# Designing a nanobody against a DUF4440 domain protein

The nanobody covers a surface where helices, strands and loops meet on its target, a DUF4440 domain-containing protein from unclassified Acidobacteriota. Aromatic and aliphatic side chains mingle there with polar ones.

Target sequence: MLTAKRAAVASTLLILGFITGLGARLPGQGKRDPTLEQLAREFAAAYTARDASKVAAFYADRAVVMPPDMPMVQGRENIEAYYLQGFAQSEGTLRLQPMESVIAGSSAYEAGTSSLVSVRGTGESAGKYVVVYERVRNEWKIVYDIFNNDPPVSR

Starting nanobody sequence: QVQLQESGGGLVQAGGSLRLSCAASGSIFPISRMDWDRQAPGKQRELVATINYAGIAKYADSVKGRFTISRDNAKNTVYLQMNSLKPEDTAVYYCNAEQYIYPYDVLDYWGQGTQVTVSS

Structure prediction before any mutation:
Amino acid sequence: MLTAKRAAVASTLLILGFITGLGARLPGQGKRDPTLEQLAREFAAAYTARDASKVAAFYADRAVVMPPDMPMVQGRENIEAYYLQGFAQSEGTLRLQPMESVIAGSSAYEAGTSSLVSVRGTGESAGKYVVVYERVRNEWKIVYDIFNNDPPVSR
Amino acid sequence: QVQLQESGGGLVQAGGSLRLSCAASGSIFPISRMDWDRQAPGKQRELVATINYAGIAKYADSVKGRFTISRDNAKNTVYLQMNSLKPEDTAVYYCNAEQYIYPYDVLDYWGQGTQVTVSS
Repeated sequence: MLTAKRAAVASTLLILGFITGLGARLPGQGKRDPTLEQLAREFAAAYTARDASKVAAFYADRAVVMPPDMPMVQGRENIEAYYLQGFAQSEGTLRLQPMESVIAGSSAYEAGTSSLVSVRGTGESAGKYVVVYERVRNEWKIVYDIFNNDPPVSR
Repeated sequence: QVQLQESGGGLVQAGGSLRLSCAASGSIFPISRMDWDRQAPGKQRELVATINYAGIAKYADSVKGRFTISRDNAKNTVYLQMNSLKPEDTAVYYCNAEQYIYPYDVLDYWGQGTQVTVSS
């Protein structure tokens, strides 16, 4: 078949010598989908701005957030309230570092690490997450979001 | 927003008992870890007892067997039952609570403290 669809914008198609179709990954490189990486950047920006409504809009109507050491937060309205309450006393820049992000049909997932860089206090918090997306009316919406913190650096 | 209020402190004779309470108000979501710390005059603040949401407790060696931490998750309230009190237990007791909102964002709340004085 001579007419393959254009490969993703990835430089490998433009470089031609690296389009192997083998699925092999270079050492230290995870599978990362550019669309999901853009969503992660937009989420981090909305979070950093402490815009609870905008953060909640990333979630599906019946999404579930799974914080450590407490019950799940179910539904977009409750998720917005959850972020709104927390943002009253939260500060700093959220950084997300996807390790892997994959689209599989109408589902997708991303796993990664995150950090919060404080501007008022000392130190930087570290943790990790997995989010699951579903395609809803041609948009990717978070349906499950689980996270927990790394232990603090020893003194 | 979220505020912690301690109560139950006071003056008691050695060998006596007190029960401290700390209620978290202004939160529409459960509080995660809750702790009791204390600070005696001229000393550093120290952890006394900690309890997670599931009710798993840990204690400082100095109070183990005499103090019991417990919680009522429906009321966002933590308790410290202090038995067999010693003069060395004299301190201001502080309630501390943690709440998570996203990876790496842990909110930390402190109460004003309640005085416990154990006379010999």

All structures and binding outcomes here come from computation, not measurement. Numbering runs sequentially along each chain rather than following an antibody scheme. Mutations are always in the binder, and each design is built on and compared with the working design, the best so far.

1. Is predicted binding tighter, looser or the same with Ser32→Ala/Ile101→Leu? In CDR1, Ser32 hydrogen-bonds to the backbone of target Asp69; in CDR3, Ile101 rests against target Tyr47, Gly86 and Phe87. Result: Much tighter, and this becomes the working design. Ala32 gives up the hydrogen bond but touches target Asp69 and Met70, while Leu101 adds target Tyr82 and Tyr83. Leucine, branching farther from the backbone, may fit this aromatic patch better, although either mutation could be responsible.

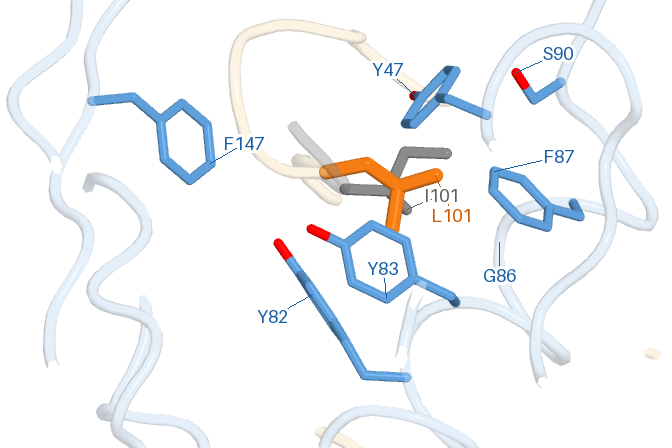
Ile101→Leu, with the old side chain gray, the new one orange, and target residues including Tyr47, Tyr82, Tyr83 and Phe87 blue. Dashes in these pictures mark polar contacts in a single prediction; the text counts only contacts that most of the models share.

2. Does Tyr104→Trp/Asp105→Val hurt predicted binding? In CDR3, Tyr104 lies along target strand residues Ser125, Ala126, Gly127 and Asn149; Asp105 hydrogen-bonds to target Tyr47 and Ser90 and touches Leu116. Result: Yes, badly, so the pair is dropped. Trp104 hydrogen-bonds to target Ser114 and Ser125, but Val105 keeps only the Leu116 contact. Valine's side chain cannot accept hydrogen bonds, a plausible cost alongside tryptophan's bulk.

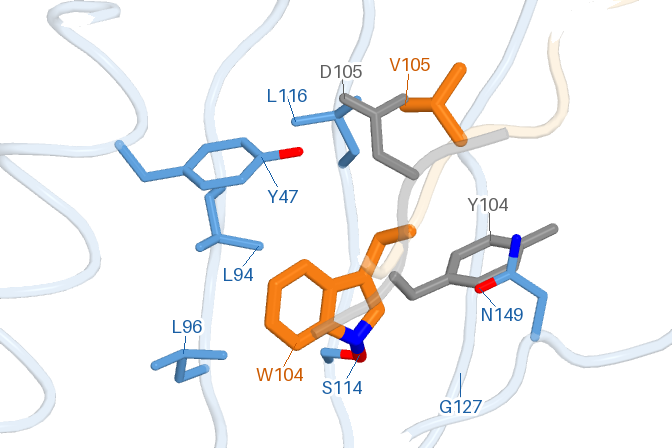
Tyr104→Trp/Asp105→Val with target Tyr47, Ser114, Leu116 and Asn149.

3. How does Ser27→Leu/Asp35→Tyr affect modelled affinity? In CDR1, Ser27 hydrogen-bonds to target Gln85, and Asp35 only grazes target Arg155. Result: It falls sharply, and neither mutation is kept. Tyr35 leans on Arg155, but Leu27 hardly reaches Gln85, and binder Tyr53 and Tyr102 lose backbone hydrogen bonds to target Asp69 and Tyr82. The new packing probably cannot repay the lost polar contacts.

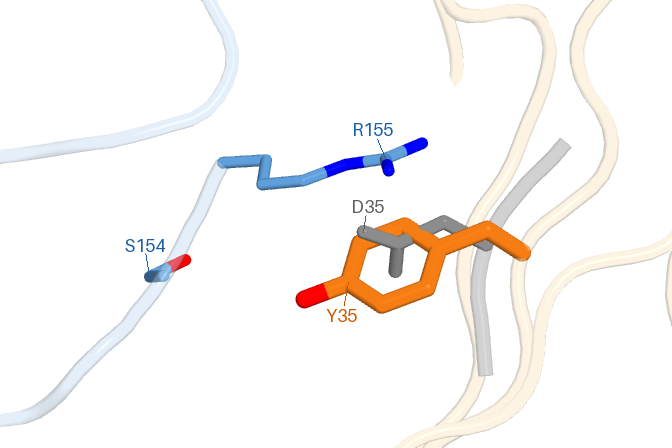
Asp35→Tyr beside target Ser154 and Arg155.

4. Is the Phe29→Asp variant expected to hold the target more tightly? Phe29 of CDR1 nestles against target Val73, Ala81 and Tyr82. Result: Seemingly not; its predicted grip loosens greatly, and Phe29 stays. No reliable bound arrangement emerges. The likely cause is that a small, charged carboxylate replaces a ring on a largely nonpolar patch.

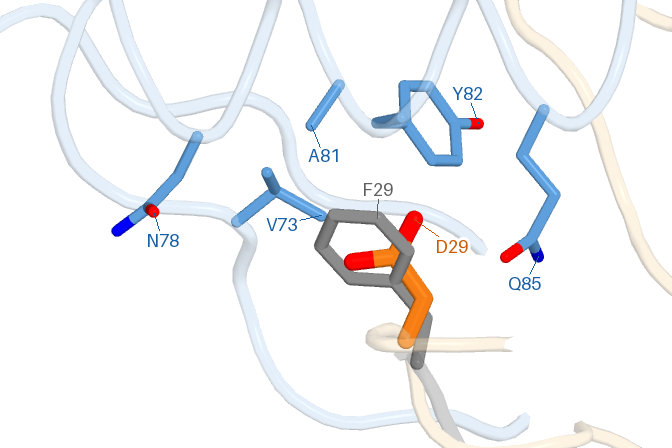
Phe29→Asp near target Val73, Ala81 and Tyr82.

5. Does Leu101→Tyr/Leu107→Gln make computed binding tighter, looser or the same? Leu101 sits in the aromatic patch, and Leu107, also in CDR3, covers target Gly86, Gln89 and Ser90. Result: Looser, so both leucines remain. Tyr101 hydrogen-bonds to target Gln85 but leaves Tyr47, Tyr83 and Phe87, while Gln107 loses target Gly86. Tyrosine may be too large for leucine's place, though glutamine's polarity could contribute.

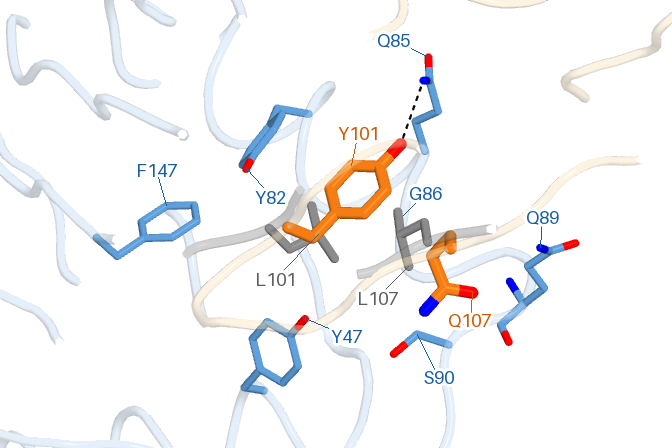
Leu101→Tyr/Leu107→Gln among target Tyr82, Gln85, Gly86 and Gln89.

6. Is Ser27→Glu/Tyr53→His predicted to hurt binding? Ser27 hydrogen-bonds to target Gln85; Tyr53 of CDR2 touches target Asp69 and Pro71, with a backbone hydrogen bond to Asp69. Result: Yes, severely, and the working design stands. The modelled complex is too uncertain for its contacts to explain the loss or single out either mutation.

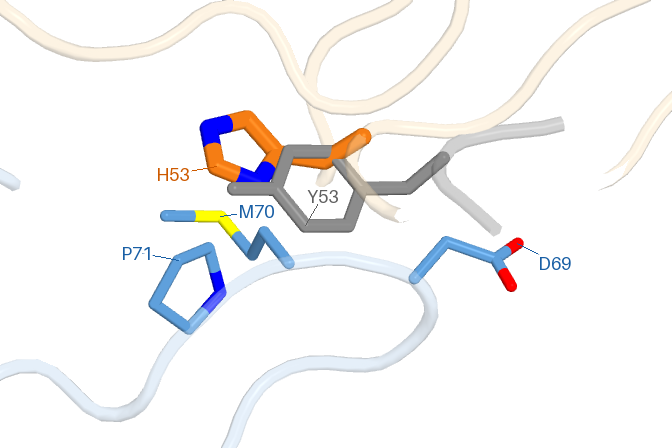
Tyr53→His beside target Asp69, Met70 and Pro71.

7. What does Arg33→Lys/Tyr102→Ser do to predicted affinity? Arg33 of CDR1 makes a backbone hydrogen bond to target Asp69. Tyr102 of CDR3 contacts target Phe43, Tyr129, Asp145 and Phe147, with backbone hydrogen bonds to Tyr82 and Tyr83. Result: Predicted affinity decreases, and the pair is discarded. Lys33 keeps its backbone bond but lies near target Arg155; Ser102 hydrogen-bonds to target Tyr47 and touches Tyr83. Repulsion between the positive charges might contribute, but the mutations' effects cannot be separated here.

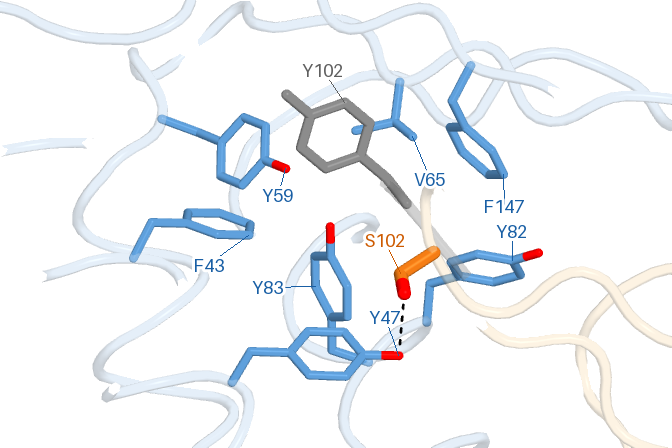
Tyr102→Ser among target Phe43, Tyr47, Tyr83 and Phe147.

8. Does the Gly26→Ala/Tyr109→Gly variant hold on more tightly in the model? Gly26 of CDR1 brushes target Gln85, and Tyr109 of CDR3 rests on target Gln89. Result: Seemingly not; its predicted grip is far weaker, and it is set aside. With no dependable placement on the target, the cause is uncertain. Gly109 removes packing and may slacken the loop, while alanine could restrict a backbone shape that Gly26 allows.

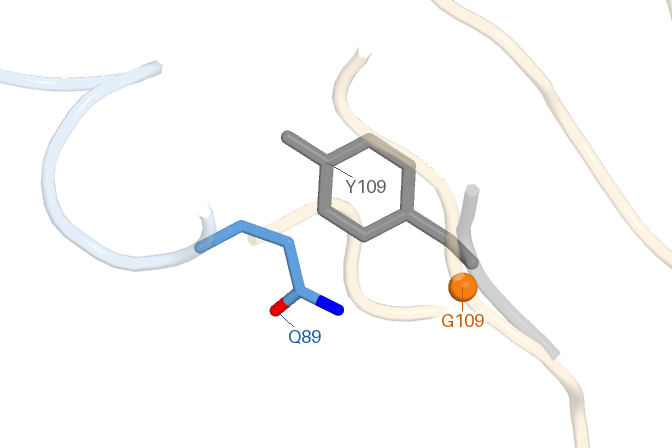
Tyr109→Gly beside target Gln89, with the variant superimposed on the earlier design's pose.

9. What is the predicted verdict on Tyr53→Asn/Tyr104→Trp: tighter, looser or the same? Tyr53 meets target loop residues Asp69 and Pro71, while Tyr104 lies on the target's strands around Gly127 and Asn149. Result: Far looser in the model, so neither is adopted. No trustworthy complex is obtained. Trp104 again accompanies a large loss, suggesting that bulk is unwelcome there, but both designs carry another mutation.

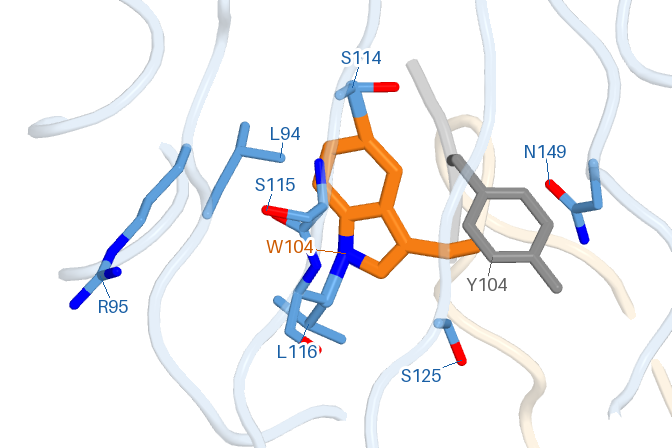
Tyr104→Trp near target Ser114, Leu116, Ser125 and Asn149.

10. Does Glu98→Arg/Tyr104→Gly hurt computed binding? Glu98 of CDR3 scarcely reaches target Val153, and Tyr104 covers target Ser125 to Gly127 and Asn149. Result: No, it helps, and this becomes the working design. Gly104 makes a backbone hydrogen bond to target Asn149, and binder Arg33 gains a salt bridge with target Asp69, although binder Tyr53 loses that aspartate. Arg98 lies near the like-charged target Arg155, which does not explain a gain. Glycine may let the loop settle against the strands, but its effect is not isolated.

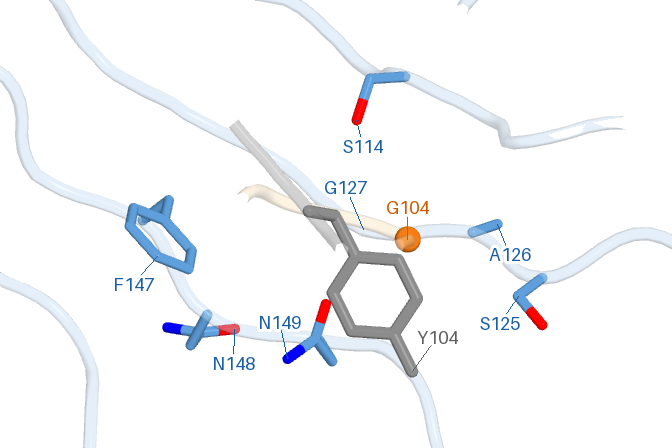
Tyr104→Gly with target Ser125, Ala126, Gly127 and Asn149.

11. How does predicted affinity respond to Ala32→Ser/Tyr102→Ser? Ala32 touches target Asp69; Tyr102 now contacts target Phe43, Tyr47, Tyr83 and Leu94 and hydrogen-bonds to Asp145. Result: There is no discernible effect, and the working design is retained. Ser32 regains its bond to the Asp69 backbone, Ser102 hydrogen-bonds to target Tyr47, and binder Arg33 trades its salt bridge for a backbone bond. The ring at 102 seems dispensable, unless the mutations offset each other.

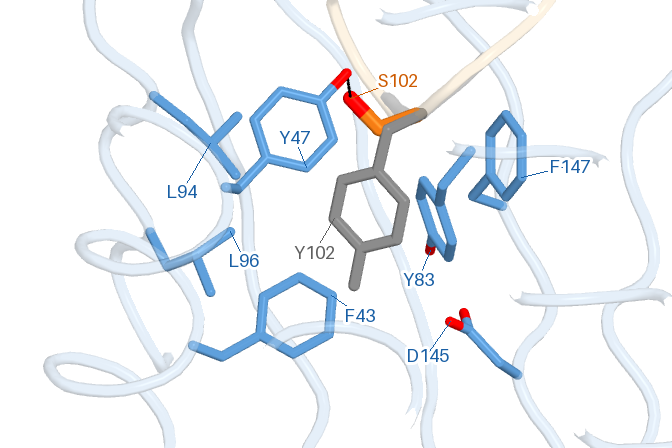
Tyr102→Ser among target Phe43, Tyr47, Leu94 and Asp145.

12. Is the Leu101→Ile/Leu107→Ser variant predicted to grip more tightly? Leu101 contacts target Tyr47, Tyr82, Tyr83, Gly86 and Phe87; Leu107 covers target Gly86 and Ser90. Result: Seemingly not; its modelled grip loosens, and the leucines stay. Ile101 loses Tyr82 and Phe87, and Ser107 only skims the target. Poorer nonpolar packing at either position could account for this.

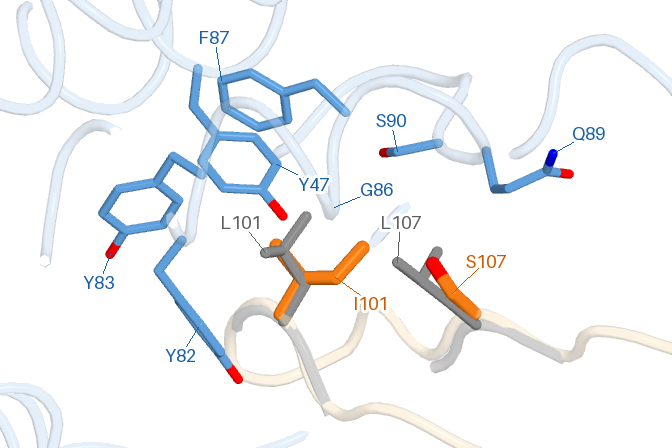
Leu101→Ile/Leu107→Ser with target Tyr82, Gly86, Phe87 and Ser90.

13. Is binding expected to be tighter, looser or the same after Leu101→Phe/Asp108→Gly? Leu101 occupies the aromatic patch, and Asp108 of CDR3 makes a backbone hydrogen bond to target Gln89. Result: Much looser, so the pair is rejected. Phe101 retains only target Tyr82 and Gly86, and Gly108 makes no lasting contact. Binder Asp35 and Asp37 also lose salt bridges with target Arg155. As with tyrosine, a ring at 101 seems to fit poorly, though glycine may also unsettle the loop.

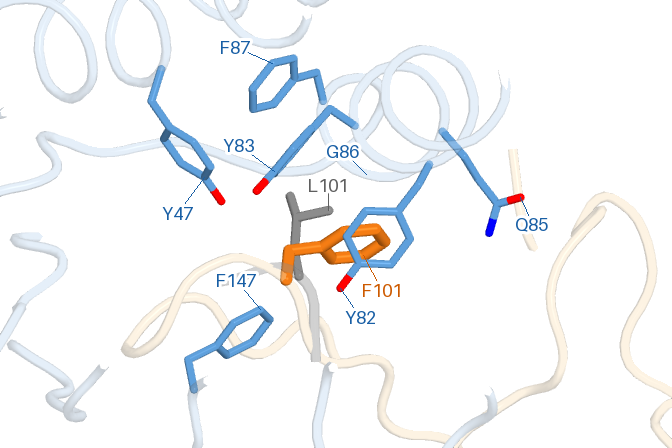
Leu101→Phe among target Tyr47, Tyr82, Gly86 and Phe87.

14. Does Ala32→Lys/Pro103→Trp harm modelled binding? Ala32 touches target Asp69. Pro103 of CDR3 sits against target Ser114, Gly127, Lys128, Tyr129 and Phe147, with a backbone hydrogen bond to Ser114. Result: Yes, the predicted loss is large, and neither mutation is kept. The binder finds no convincing position. Both replacements are much larger and may crowd the interface, and removing proline also frees the backbone.

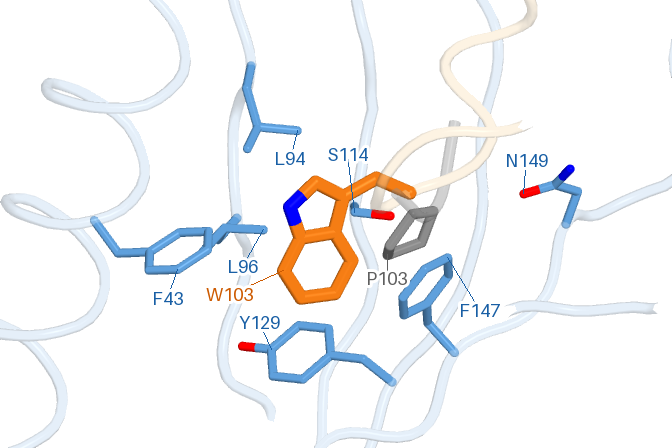
Pro103→Trp near target Ser114, Tyr129 and Phe147.

15. What effect does Ser27→Thr/Ala32→Asp have on computed affinity? Ser27 hydrogen-bonds to target Gln85, and Ala32 lies against target Asp69. Result: It drops steeply, and the working design stands. Thr27 preserves the hydrogen bond, whereas Asp32 leaves Asp69 for target Met70. Repulsion between the aspartates is a reasonable inference, although threonine's extra methyl group could also matter.

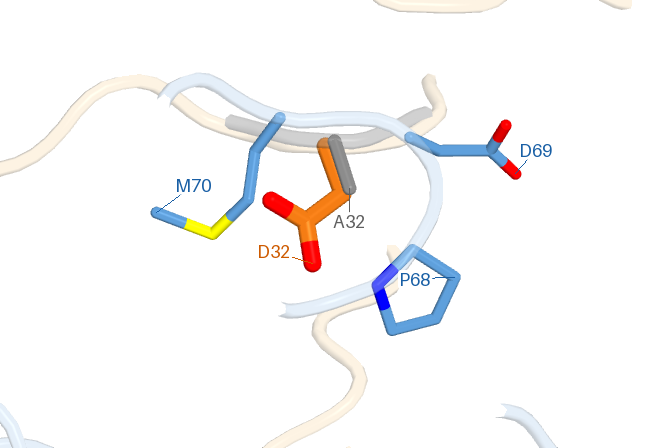
Ala32→Asp beside target Pro68, Asp69 and Met70.

16. Does the Tyr102→Gly variant have a tighter predicted hold? Tyr102 contacts target Phe43, Tyr47, Tyr83 and Leu94 and hydrogen-bonds to Asp145. Result: Seemingly yes, and it becomes the working design. Gly102 makes a backbone hydrogen bond to target Tyr47, while binder Gln99 and Val106 gain contacts with target Tyr82 and Asn149, respectively. This lone mutation shows that the model does not need the ring; a smaller, more flexible residue may seat the surrounding loop better.

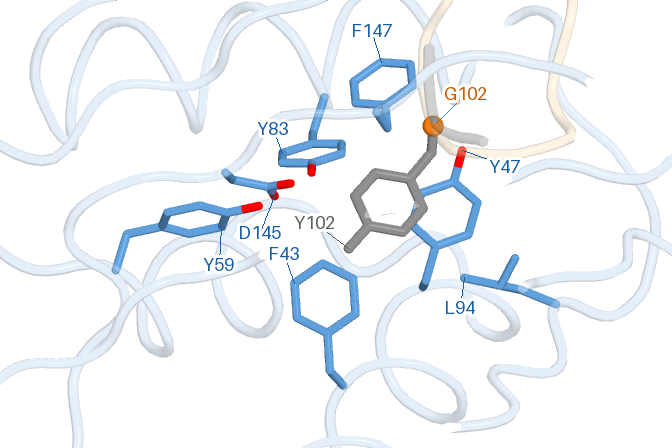
Tyr102→Gly among target Phe43, Tyr47, Tyr83 and Asp145.

17. Does Phe29→Glu/Gly102→Thr leave predicted binding tighter, looser or the same? Phe29 rests on target Ala81 and Tyr82, and Gly102 has its backbone bond to target Tyr47. Result: Far looser, so both are discarded. Glu29 keeps Tyr82 and makes a backbone bond to target Gln85 but loses Ala81. Thr102 touches target Tyr47 and Leu94 without the hydrogen bond. The loss echoes Phe29→Asp, suggesting that negative charge suits that patch poorly, though threonine may share the blame.

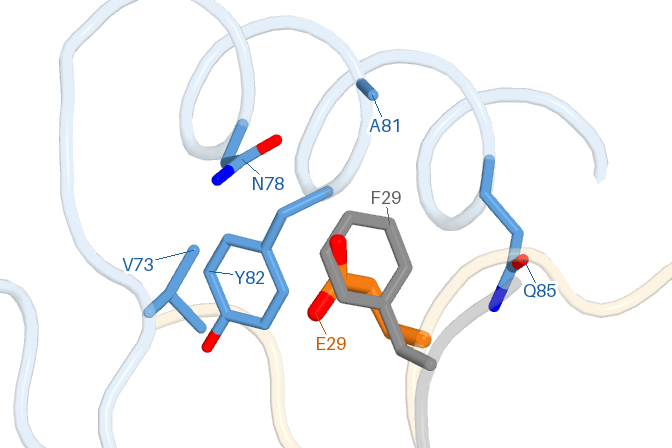
Phe29→Glu near target Ala81, Tyr82 and Gln85.

18. Is Tyr100→Phe expected to hurt binding? Tyr100 of CDR3 contacts target Pro68 and Phe147 and makes a backbone hydrogen bond to Tyr82. Result: No, predicted binding is essentially unchanged, and Tyr100 is retained. Phe100 makes the same contacts, so the hydroxyl probably contributes little.

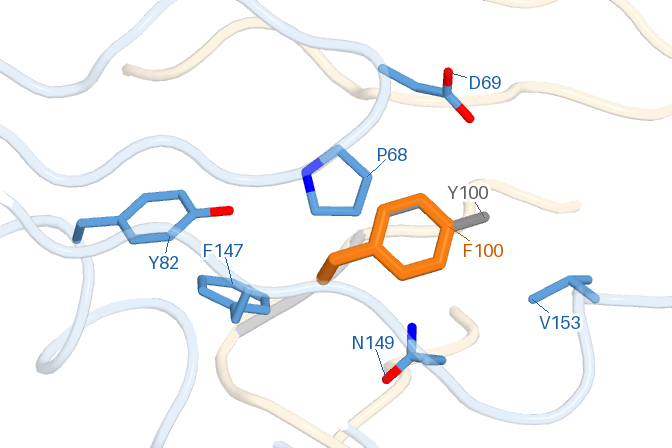
Tyr100→Phe with target Pro68, Tyr82 and Phe147.

The best overall is design 16, carrying Ser32→Ala/Glu98→Arg/Ile101→Leu/Tyr102→Gly/Tyr104→Gly. It is predicted to bind far better than the starting nanobody, with a confidently modelled interface.

Final sequence: QVQLQESGGGLVQAGGSLRLSCAASGSIFPIARMDWDRQAPGKQRELVATINYAGIAKYADSVKGRFTISRDNAKNTVYLQMNSLKPEDTAVYYCNARQYLGPGDVLDYWGQGTQVTVSS

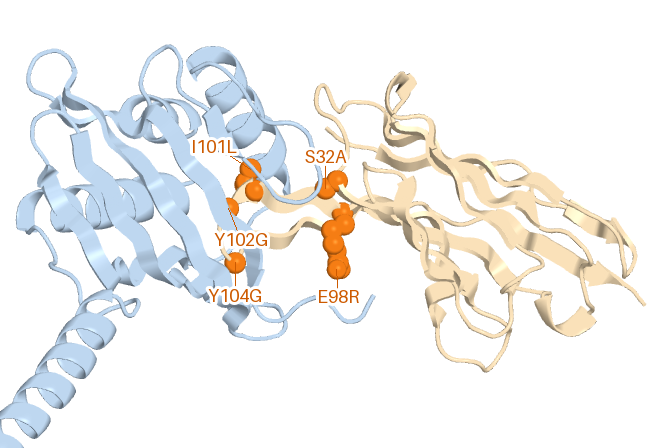
The whole final complex, with the target pale blue, the binder pale orange and side chains that differ from the start as orange spheres.

The predictions favor a binder whose CDR3 combines fitted nonpolar side chains with close backbone contact. At binder position 100, either tyrosine or phenylalanine serves. Leucine at 101 reaches the target's aromatic patch more fully than isoleucine, phenylalanine or tyrosine. Glycines at 102 and 104 flank Pro103 and hydrogen-bond through the backbone, with the clearest evidence for Gly102. Binder Asp105 supplies a polar partner for target Tyr47 and Ser90, while binder Leu107 and Tyr109 cover the area around target Gln89.

Outside CDR3, the favored binder keeps Phe29 on its nonpolar patch, a small hydrogen-bonding Ser27 by target Gln85, a small neutral residue at 32 and Arg33 by target Asp69, and Tyr53 against target Met70 and Pro71. Arg98 is carried along without separate evidence of benefit. The predictions argue against an acidic residue at binder position 29. Less certainly, because the mutations come in pairs, they also discourage charge at 32, tryptophan at 103 or 104, polar replacements at 107, and glycine at 108 or 109.